# Minibinder design against Hirondellea gigas ribonuclease H

Target, ribonuclease H from Hirondellea gigas: MERKAPDRKDFEVDDDGNVVVYTDGCCEFNGKHGAKAGVGVYFGPDNPLNLSEPVRGRATNNTAEIQAITYALELIKRAGFSKAVINTDSQFVISCMTSWLSGWKKRGWKKSDGSPVINKEDLIDLDKASDGLMVKYNHVKAHSGLEGNEMADKLAKAGSKGYDAGVTD

Starting minibinder: EEDAEELEASLISELEKQDLDEAEQFLDPMKEQIKEDFKNAEFDPKSVKDIIASARIFRKLVILYEARKAAEEKNQ

This is the structural model for those sequences.
């Protein structure tokens, strides 16, 4: 028997036709030796596409936030949707994708001192995952009691328990 | 203007949440984006307001970053 595809009813869709998703990244001991990071993607109760995974690569908060959104966009495309609103508590990723991306592309993904933009490869992957989608970002306050963000946080924390610094793919 | 206040609050919260190395990740691109916007400005009232708002936010973030950096050096 083949696995049941997610039902379109399993997704929250806003008045503009955007699939509503909550993403979160977490990192224990961020910026320190032994850091562990995970990603969470939450579409709604009992959605089979809800996701909890360890970060691949460097364990930082920003890496986790970027990868969480990349997973969400890939899942939304596989589910056959073309419009999404991403609820994230990461102003960093929102600024990357809504303000800084075009400038980085023009400058060859270089910082002002000529060194590569930090998180360049993960941000390129996120940009590619955005291809073919109309993506909107909504900033949510962390730990504000909003159910969707809290569920994504729980998934991210669970995902970080599987983190292995040697896994890159 | 109310969007600028929300963006400012969000970026301040982000700066306080991240370690120093991560905070640098968004100061450089903010500075470069402001330079580019100023270079390409059409100088209509809305564009000028947006550039000024971005510059005010950036300056405040730099001040907060430098204060945090100084406090961490003092605690070593």
């Amino acid at each position: 028997m083949e696995r049941k595809a997610p039902d379109r009813k399993d997704f929250e869709v806003d008045d503009d036709g955007n699939v509503v998703v909550y993403t979160d990244g977490c990192c224990e001991f961020n910026g320190k030796h032994g850091a562990k990071a995970g990603v969470g993607v939450y579409f709604g109760p009992d959605n089979p596409l809800n996701l909890s995974e360890p970060v691949r690569g460097r364990a930082t908060n920003n890496t986790a936030e970027i990868q969480a959104i990349t997973y969400a966009l890939e899942l939304i495309k596989r589910a056959g949707f073309s419009k999404a609103v991403i609820n994230t508590d990461s102003q960093f990723v929102i600024s990357c994708m809504t303000s800084w991306l075009s400038g980085w592309k023009k400058r060859g993904w270089k910082k002002s001192d000529g060194s590569p933009v930090i998180n360049k490869e993960d941000l390129i992957d996120l940009d590619k995952a955005s291809d073919g989608l109309m993506v909107k970002y909504n900033h949510v306050k962390a730990h504000s009691g909003l159910e969707g963000n809290e569920m994504a946080d729980k998934l991210a924390k669970a995902g970080s328990k599987g983190y292995d610094a040697g896994v890159t793919d | 203007e109310e969007d600028a206040e929300e963006l400012e609050a969000s970026l301040i919260s982000e700066l306080e949440k991240q370690d120093l190395d991560e905070a640098e990740q968004f100061l450089d691109p903010m500075k470069e984006q402001i330079k580019e916007d100023f270079k390409n400005a059409e100088f209509d009232p809305k564009s000028v307001k947006d550039i000024i708002a971005s510059a005010r936010i950036f300056r405040k973030l730099v001040i907060l970053y430098e204060a945090r950096k100084a406090a961490e050096e003092k605690n070593q």

All structures and binding outcomes here come from computational prediction, and none has been measured in an experiment.

## Helix 1 and helix 2

The first trial puts glutamine in place of both the binder's Leu11 and Asp19, and is computed to be strongly unfavorable. Leu11, in helix 1, rests against target Gln91, while Asp19, in the following loop, only grazes target Asn30 and Gly31. The variant has no reliable pose. Losing a nonpolar contact may matter, but the swaps cannot be separated, and the starting design remains the incumbent.

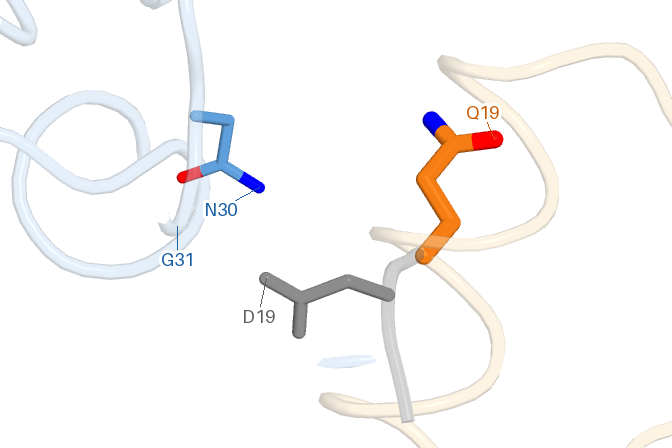
Glutamine (orange) in place of binder Asp19 (gray), overlaid on the earlier pose near target Asn30 and Gly31 (blue). Here and below, any dashes link polar atoms that lie close in one sampled model; some don't hold up in repeat predictions, and the text doesn't count them.

Valine in place of Leu11, with lysine in place of Glu36 in helix 2, is also computed to be strongly unfavorable. No dependable placement emerges. Valine may be too short to reach target Gln91, and lysine puts a positive charge where Glu36 brushes target Lys106. Either could contribute.

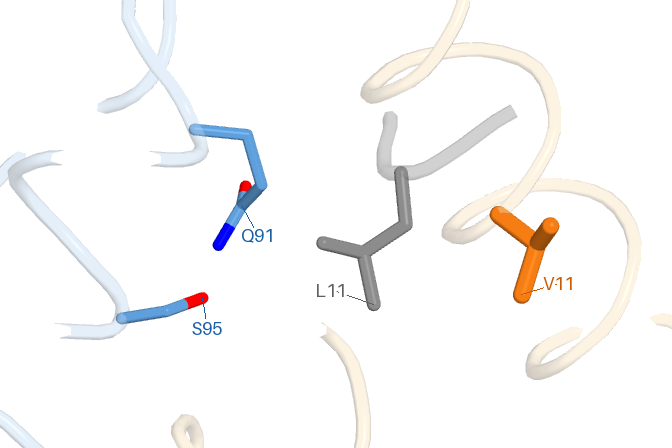
Valine in place of binder Leu11, overlaid on the earlier pose beside target Gln91 and Ser95.

In helix 2, glutamine in place of Glu32 and phenylalanine in place of Gln33 are together computed to be highly unfavorable. The original residues lie against target Ser112 and Trp100, respectively. An aromatic ring might seem a good partner for tryptophan, yet this variant cannot be placed with confidence.

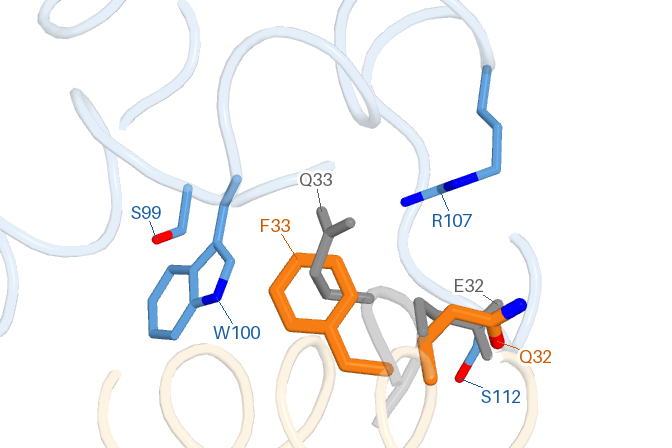
Glutamine and phenylalanine in place of binder Glu32 and Gln33, with target Trp100, Arg107 and Ser112.

Arginine in place of Glu22, early in helix 2, is computed to be strongly unfavorable on its own. The glutamate hydrogen bonds to target Asn30 and to the backbone of Asn61 and Asn62. Arginine is longer, oppositely charged and unable to accept those bonds, which probably explains the loss of a convincing pose.

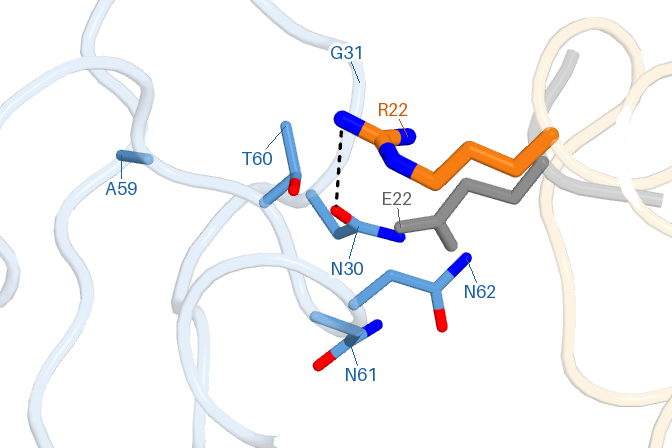
Arginine in place of binder Glu22, near target Asn30, Thr60, Asn61 and Asn62.

With phenylalanine in place of Leu11, the design is computed to be favorable and becomes the incumbent. The ring keeps the contact with target Gln91, and its broader face may cover that surface better. Elsewhere, binder Glu14 gains a hydrogen bond to the backbone of target Phe92, binder Glu22 trades a bond to target Asn30 for one to Asn62, and binder Lys17 loses its salt bridge to target Asp89.

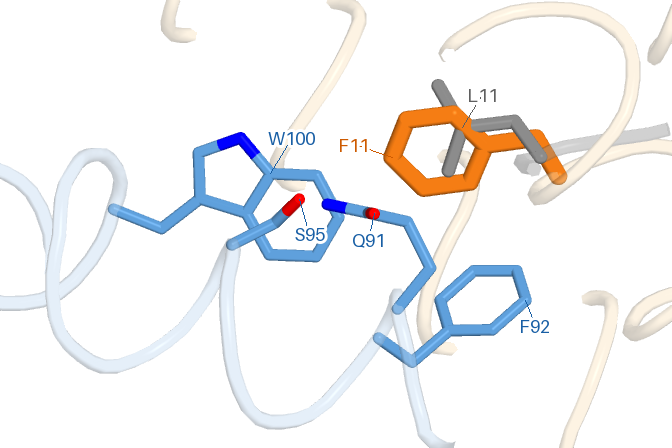
Phenylalanine in place of binder Leu11, with target Gln91, Phe92, Ser95 and Trp100.

Aspartate in place of both Glu14 in helix 1 and Glu36 in helix 2 is computed to be favorable, and both swaps carry forward. Asp14 gives up a hydrogen bond to target Ser90 but still sits against Ser90 and Gln91 and bonds to the backbone of Gln91 and Phe92. Binder Lys17 regains its salt bridge to target Asp89. Position 36 has no steady contact before or after. A shorter acid may hold helix 1 more snugly, though neither swap is tested alone.

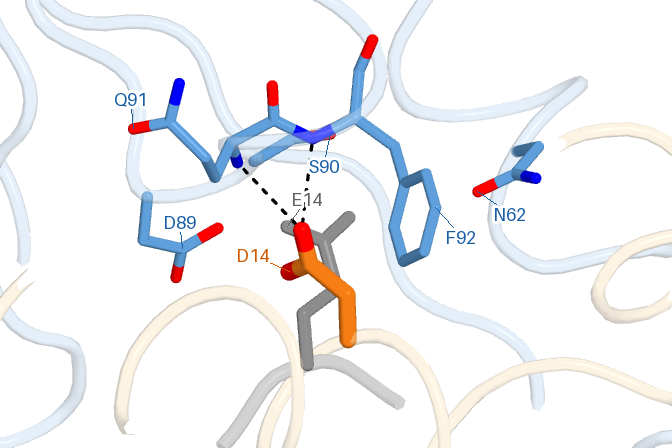
Aspartate in place of binder Glu14, beside target Asp89, Ser90, Gln91 and Phe92.

## The connecting loop and its flanks

Arginine in place of Lys17, at the end of helix 1, and leucine in place of Asp19 are computed to be strongly unfavorable as a pair. Lys17 lies on target Asn61, pairs with Asp89 and bonds through its own backbone to Asn30, while Asp19 touches target Gly31. The new pose is uncertain, so preserving the charge at position 17 is not enough in this combination.

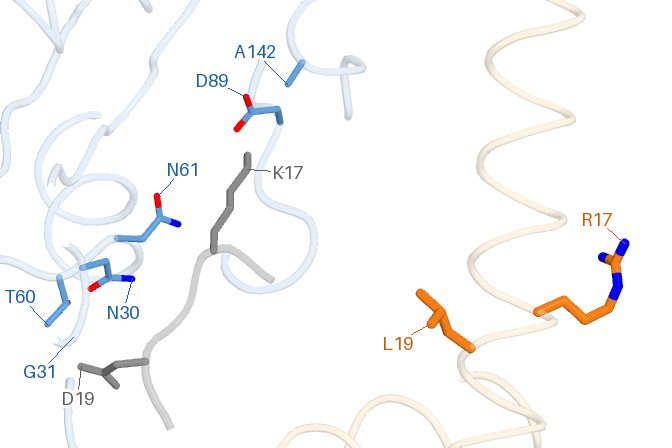
Arginine and leucine in place of binder Lys17 and Asp19, overlaid on the earlier pose near target Asn30, Gly31, Asn61 and Asp89.

The next trial has leucine in place of both Phe11 and Asp14, plus isoleucine in place of Gln25 in helix 2. It is computed to be highly unfavorable, with no credible pose. In the incumbent, Phe11 spans target Gln91, Ser95 and Trp100, and Gln25 hydrogen bonds to target Asn119 and the backbone of Ile118. The swaps remove the ring and the bonding groups at positions 14 and 25, so several losses may add up.

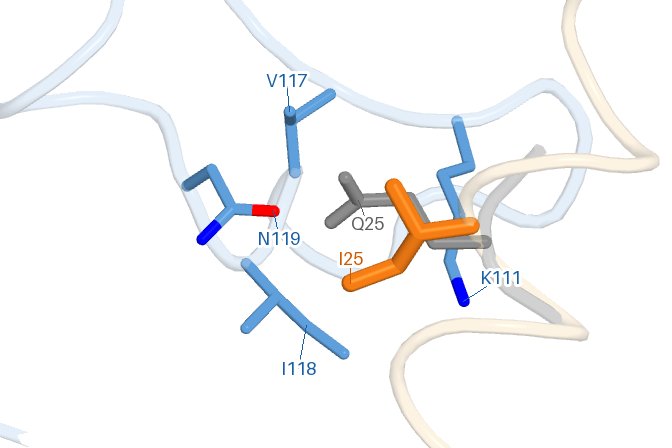
Isoleucine in place of binder Gln25, overlaid on the earlier pose by target Val117, Ile118 and Asn119.

Leucine in place of the loop's Gln18, with tyrosine in place of Gln25, is likewise computed to be strongly unfavorable. Gln18 hydrogen bonds to target Asn62, and Gln25 fits against target Val117 and Ile118. Leucine cannot make that bond and tyrosine may be too bulky, but without a trustworthy pose the cause stays open.

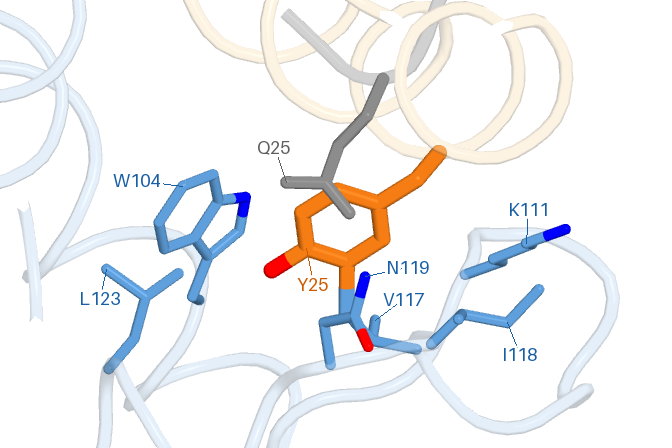
Tyrosine in place of binder Gln25, among target Trp104, Val117, Ile118 and Asn119.

Histidine in place of Glu22 is computed to be unfavorable. It still touches target Thr60 but loses the glutamate's hydrogen bonds to Thr60 and the Asn62 backbone. A new bond from binder Gln25 to target Asn62 apparently does not compensate. As with arginine, the result suggests that this site prefers a carboxylate.

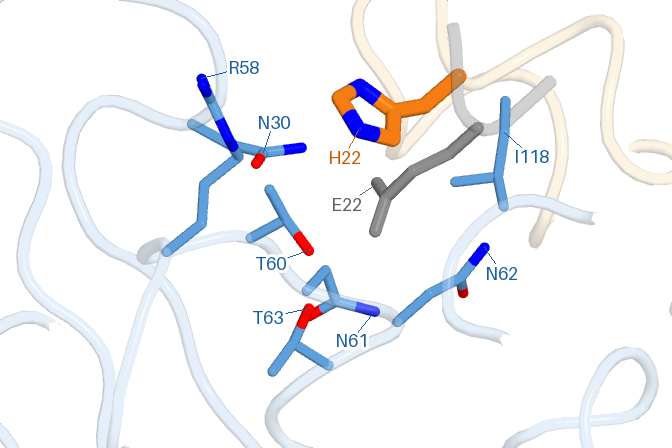
Histidine in place of binder Glu22, near target Arg58, Thr60 and Asn62.

Phenylalanine in place of Asp14 and leucine in place of Glu22 are computed to be strongly unfavorable, and no reliable pose remains. Both acids hydrogen bond to the target backbone, one at Gln91 and Phe92 and the other at Asn62. Nonpolar replacements would probably leave those backbone groups without partners.

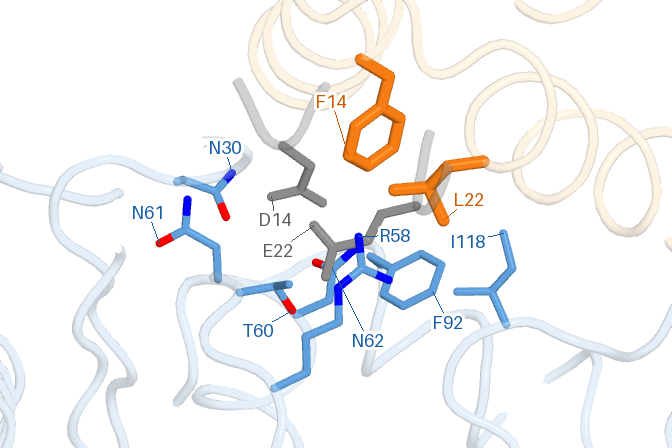
Phenylalanine and leucine in place of binder Asp14 and Glu22, with target Thr60, Asn62 and Phe92.

Alanine in place of Ser10 in helix 1, proline in place of Asp19 and serine in place of Asp44 in a later loop are together computed to be favorable. All three enter the incumbent. Ala10 keeps the contacts with target Gln91 and His139, Pro19 rests on target Thr60 rather than Gly31, and position 44 stays without a steady partner. Binder Gln18 adds hydrogen bonds to target Asn61 and the Asn62 backbone. Alanine may stabilize the helix and proline may stiffen the loop, but their shares are unknown.

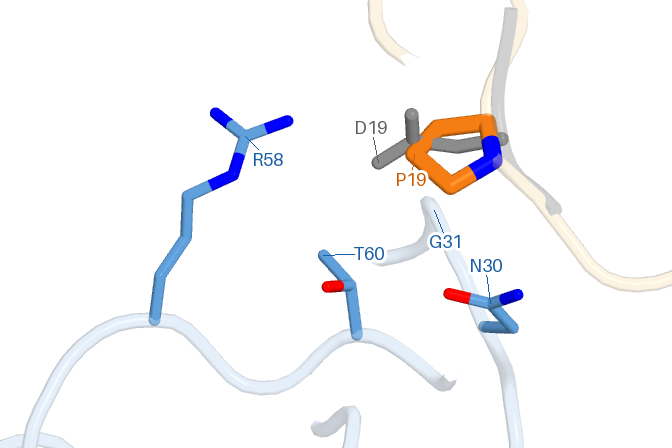
Proline in place of binder Asp19, near target Gly31, Arg58 and Thr60.

## The Trp100 face and outlying positions

In helix 2, methionine in place of Phe26 and alanine in place of Pro29 are computed to be favorable, and both are kept. Met26 retains target Phe92 and Trp100 but gives up the ring's contacts with Asn62 and Cys96. Ala29 lies against target Trp100 and Trp104, as the proline does. Binder Phe11 and Gln33 pick up contacts with Trp100, and binder Asp36 forms a salt bridge to target Arg107, while Phe11 and Leu15 leave target Phe92. A flexible side chain and a more regular helix may together improve the fit.

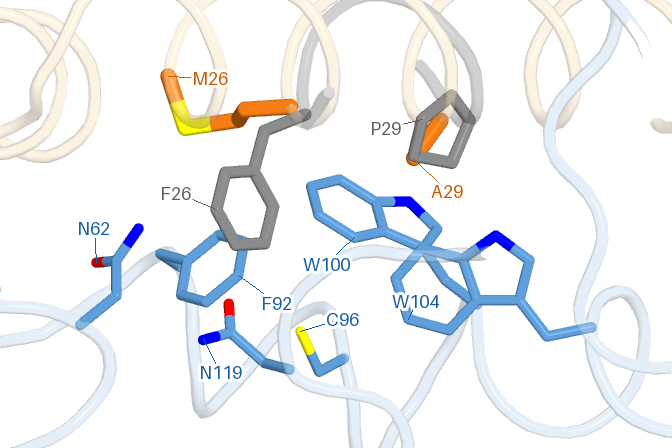
Methionine and alanine in place of binder Phe26 and Pro29, against target Phe92, Trp100 and Trp104.

Methionine in place of Leu15 in helix 1, with serine in place of Asp50 in helix 3, is computed to be about neutral. Neither position holds a steady target contact before or after, which fits the result. The incumbent stays.

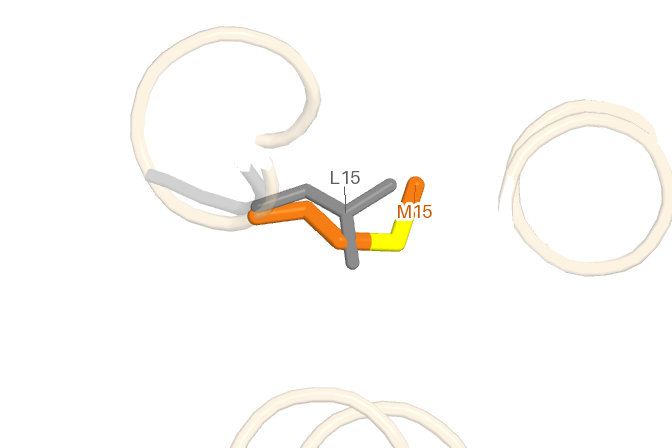
Methionine in place of binder Leu15, with no target residue near enough to draw.

## Around the loop and along helix 3

Leucine in place of both Ala10 and Glu22, with alanine in place of Pro19, is computed to be strongly unfavorable. The variant has no dependable pose. In the incumbent, Glu22 now forms a salt bridge to target Arg58 and hydrogen bonds to Thr60 and Asn62. Losing these is a plausible cause, although crowding at position 10 or a looser loop could also contribute.

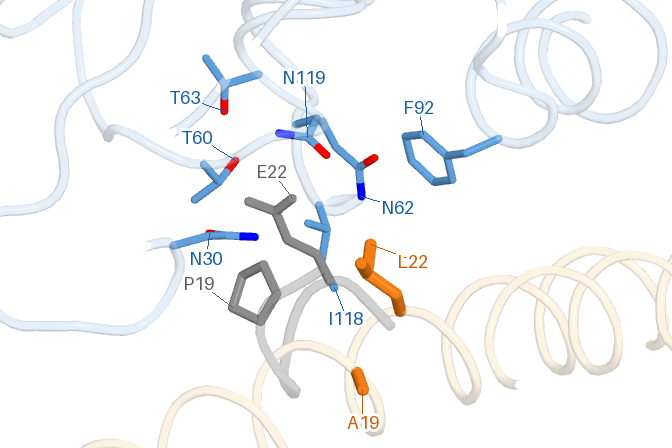
Alanine and leucine in place of binder Pro19 and Glu22, near target Thr60, Asn62 and Ile118.

Methionine in place of Arg68 in helix 3 is computed to be unfavorable. Neither residue has a steady target contact. Binder Asp14 loses its packing against target Phe92 and binder Met26 loses Trp100, while binder Gln18 gains hydrogen bonds. The contacts do not explain how this distant swap acts.

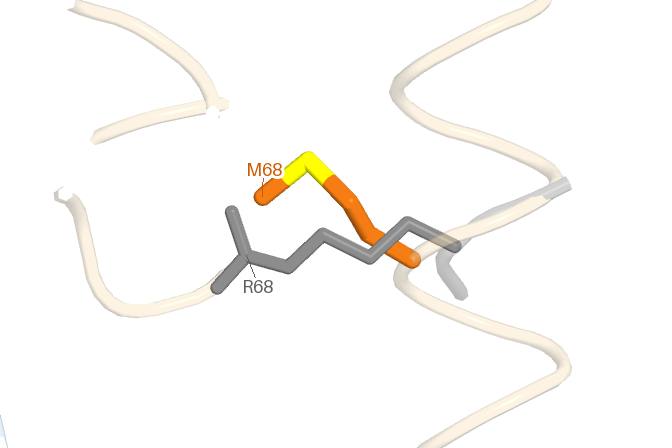
Methionine in place of binder Arg68, with no target residue close enough to show.

For methionine in place of Gln18, the outcome is computed to be roughly neutral. The loop residue trades its hydrogen bond and packing at target Asn62 for a nonpolar contact with target Phe92, and the two may balance. The incumbent keeps its glutamine.

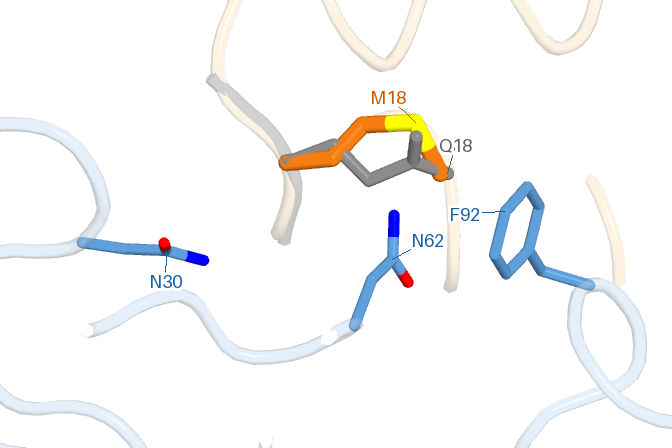
Methionine in place of binder Gln18, near target Asn30, Asn62 and Phe92.

## The assembled interface

The best design carries Ala10, Phe11, Asp14, Pro19, Met26, Ala29, Asp36 and Ser44. It is computed to be far more favorable than the start, with a confidently predicted interface.

Its sequence: EEDAEELEAAFISDLEKQPLDEAEQMLDAMKEQIKDDFKNAEFSPKSVKDIIASARIFRKLVILYEARKAAEEKNQ

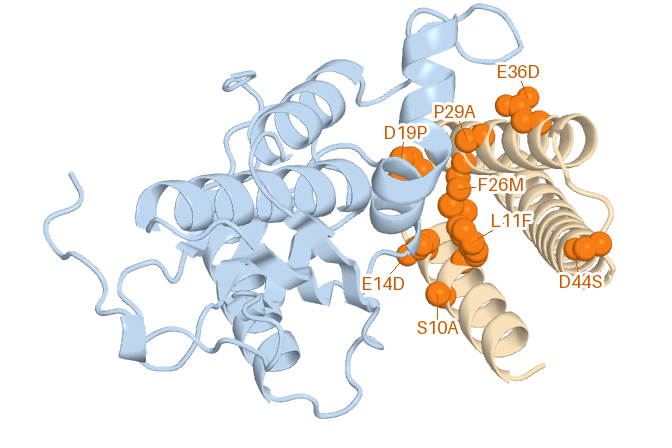
The final complex, with the target in pale blue, the binder in pale orange and the side chains that differ from the start as orange spheres.

The predictions favor a binder that combines nonpolar packing with well-placed acids. Binder position 11 does best with phenylalanine, which reaches target Gln91, Ser95 and Trp100. Binder Met26, Ala29 and Met30 cover the aromatic patch of target Phe92, Trp100 and Trp104. Glutamate is preferred at binder position 22, facing target Arg58, Thr60 and Asn62, and binder Asp14 suits the backbone of target Gln91 and Phe92.

Around this core, the best design keeps alanine at position 10, proline at 19, Gln25 against target Ile118, and Lys17 paired with target Asp89. Binder Asp21, Glu24 and Asp36 meet target Arg58, Lys111 and Arg107, respectively. Position 18 accepts glutamine or methionine.

The predictions argue most clearly against replacing Glu22. They also disfavor nonpolar residues at 14, isoleucine or tyrosine at 25, and valine or glutamine at 11, though those appear only alongside other swaps. Arg68 is worth keeping too, since a residue away from the interface can still affect predicted binding.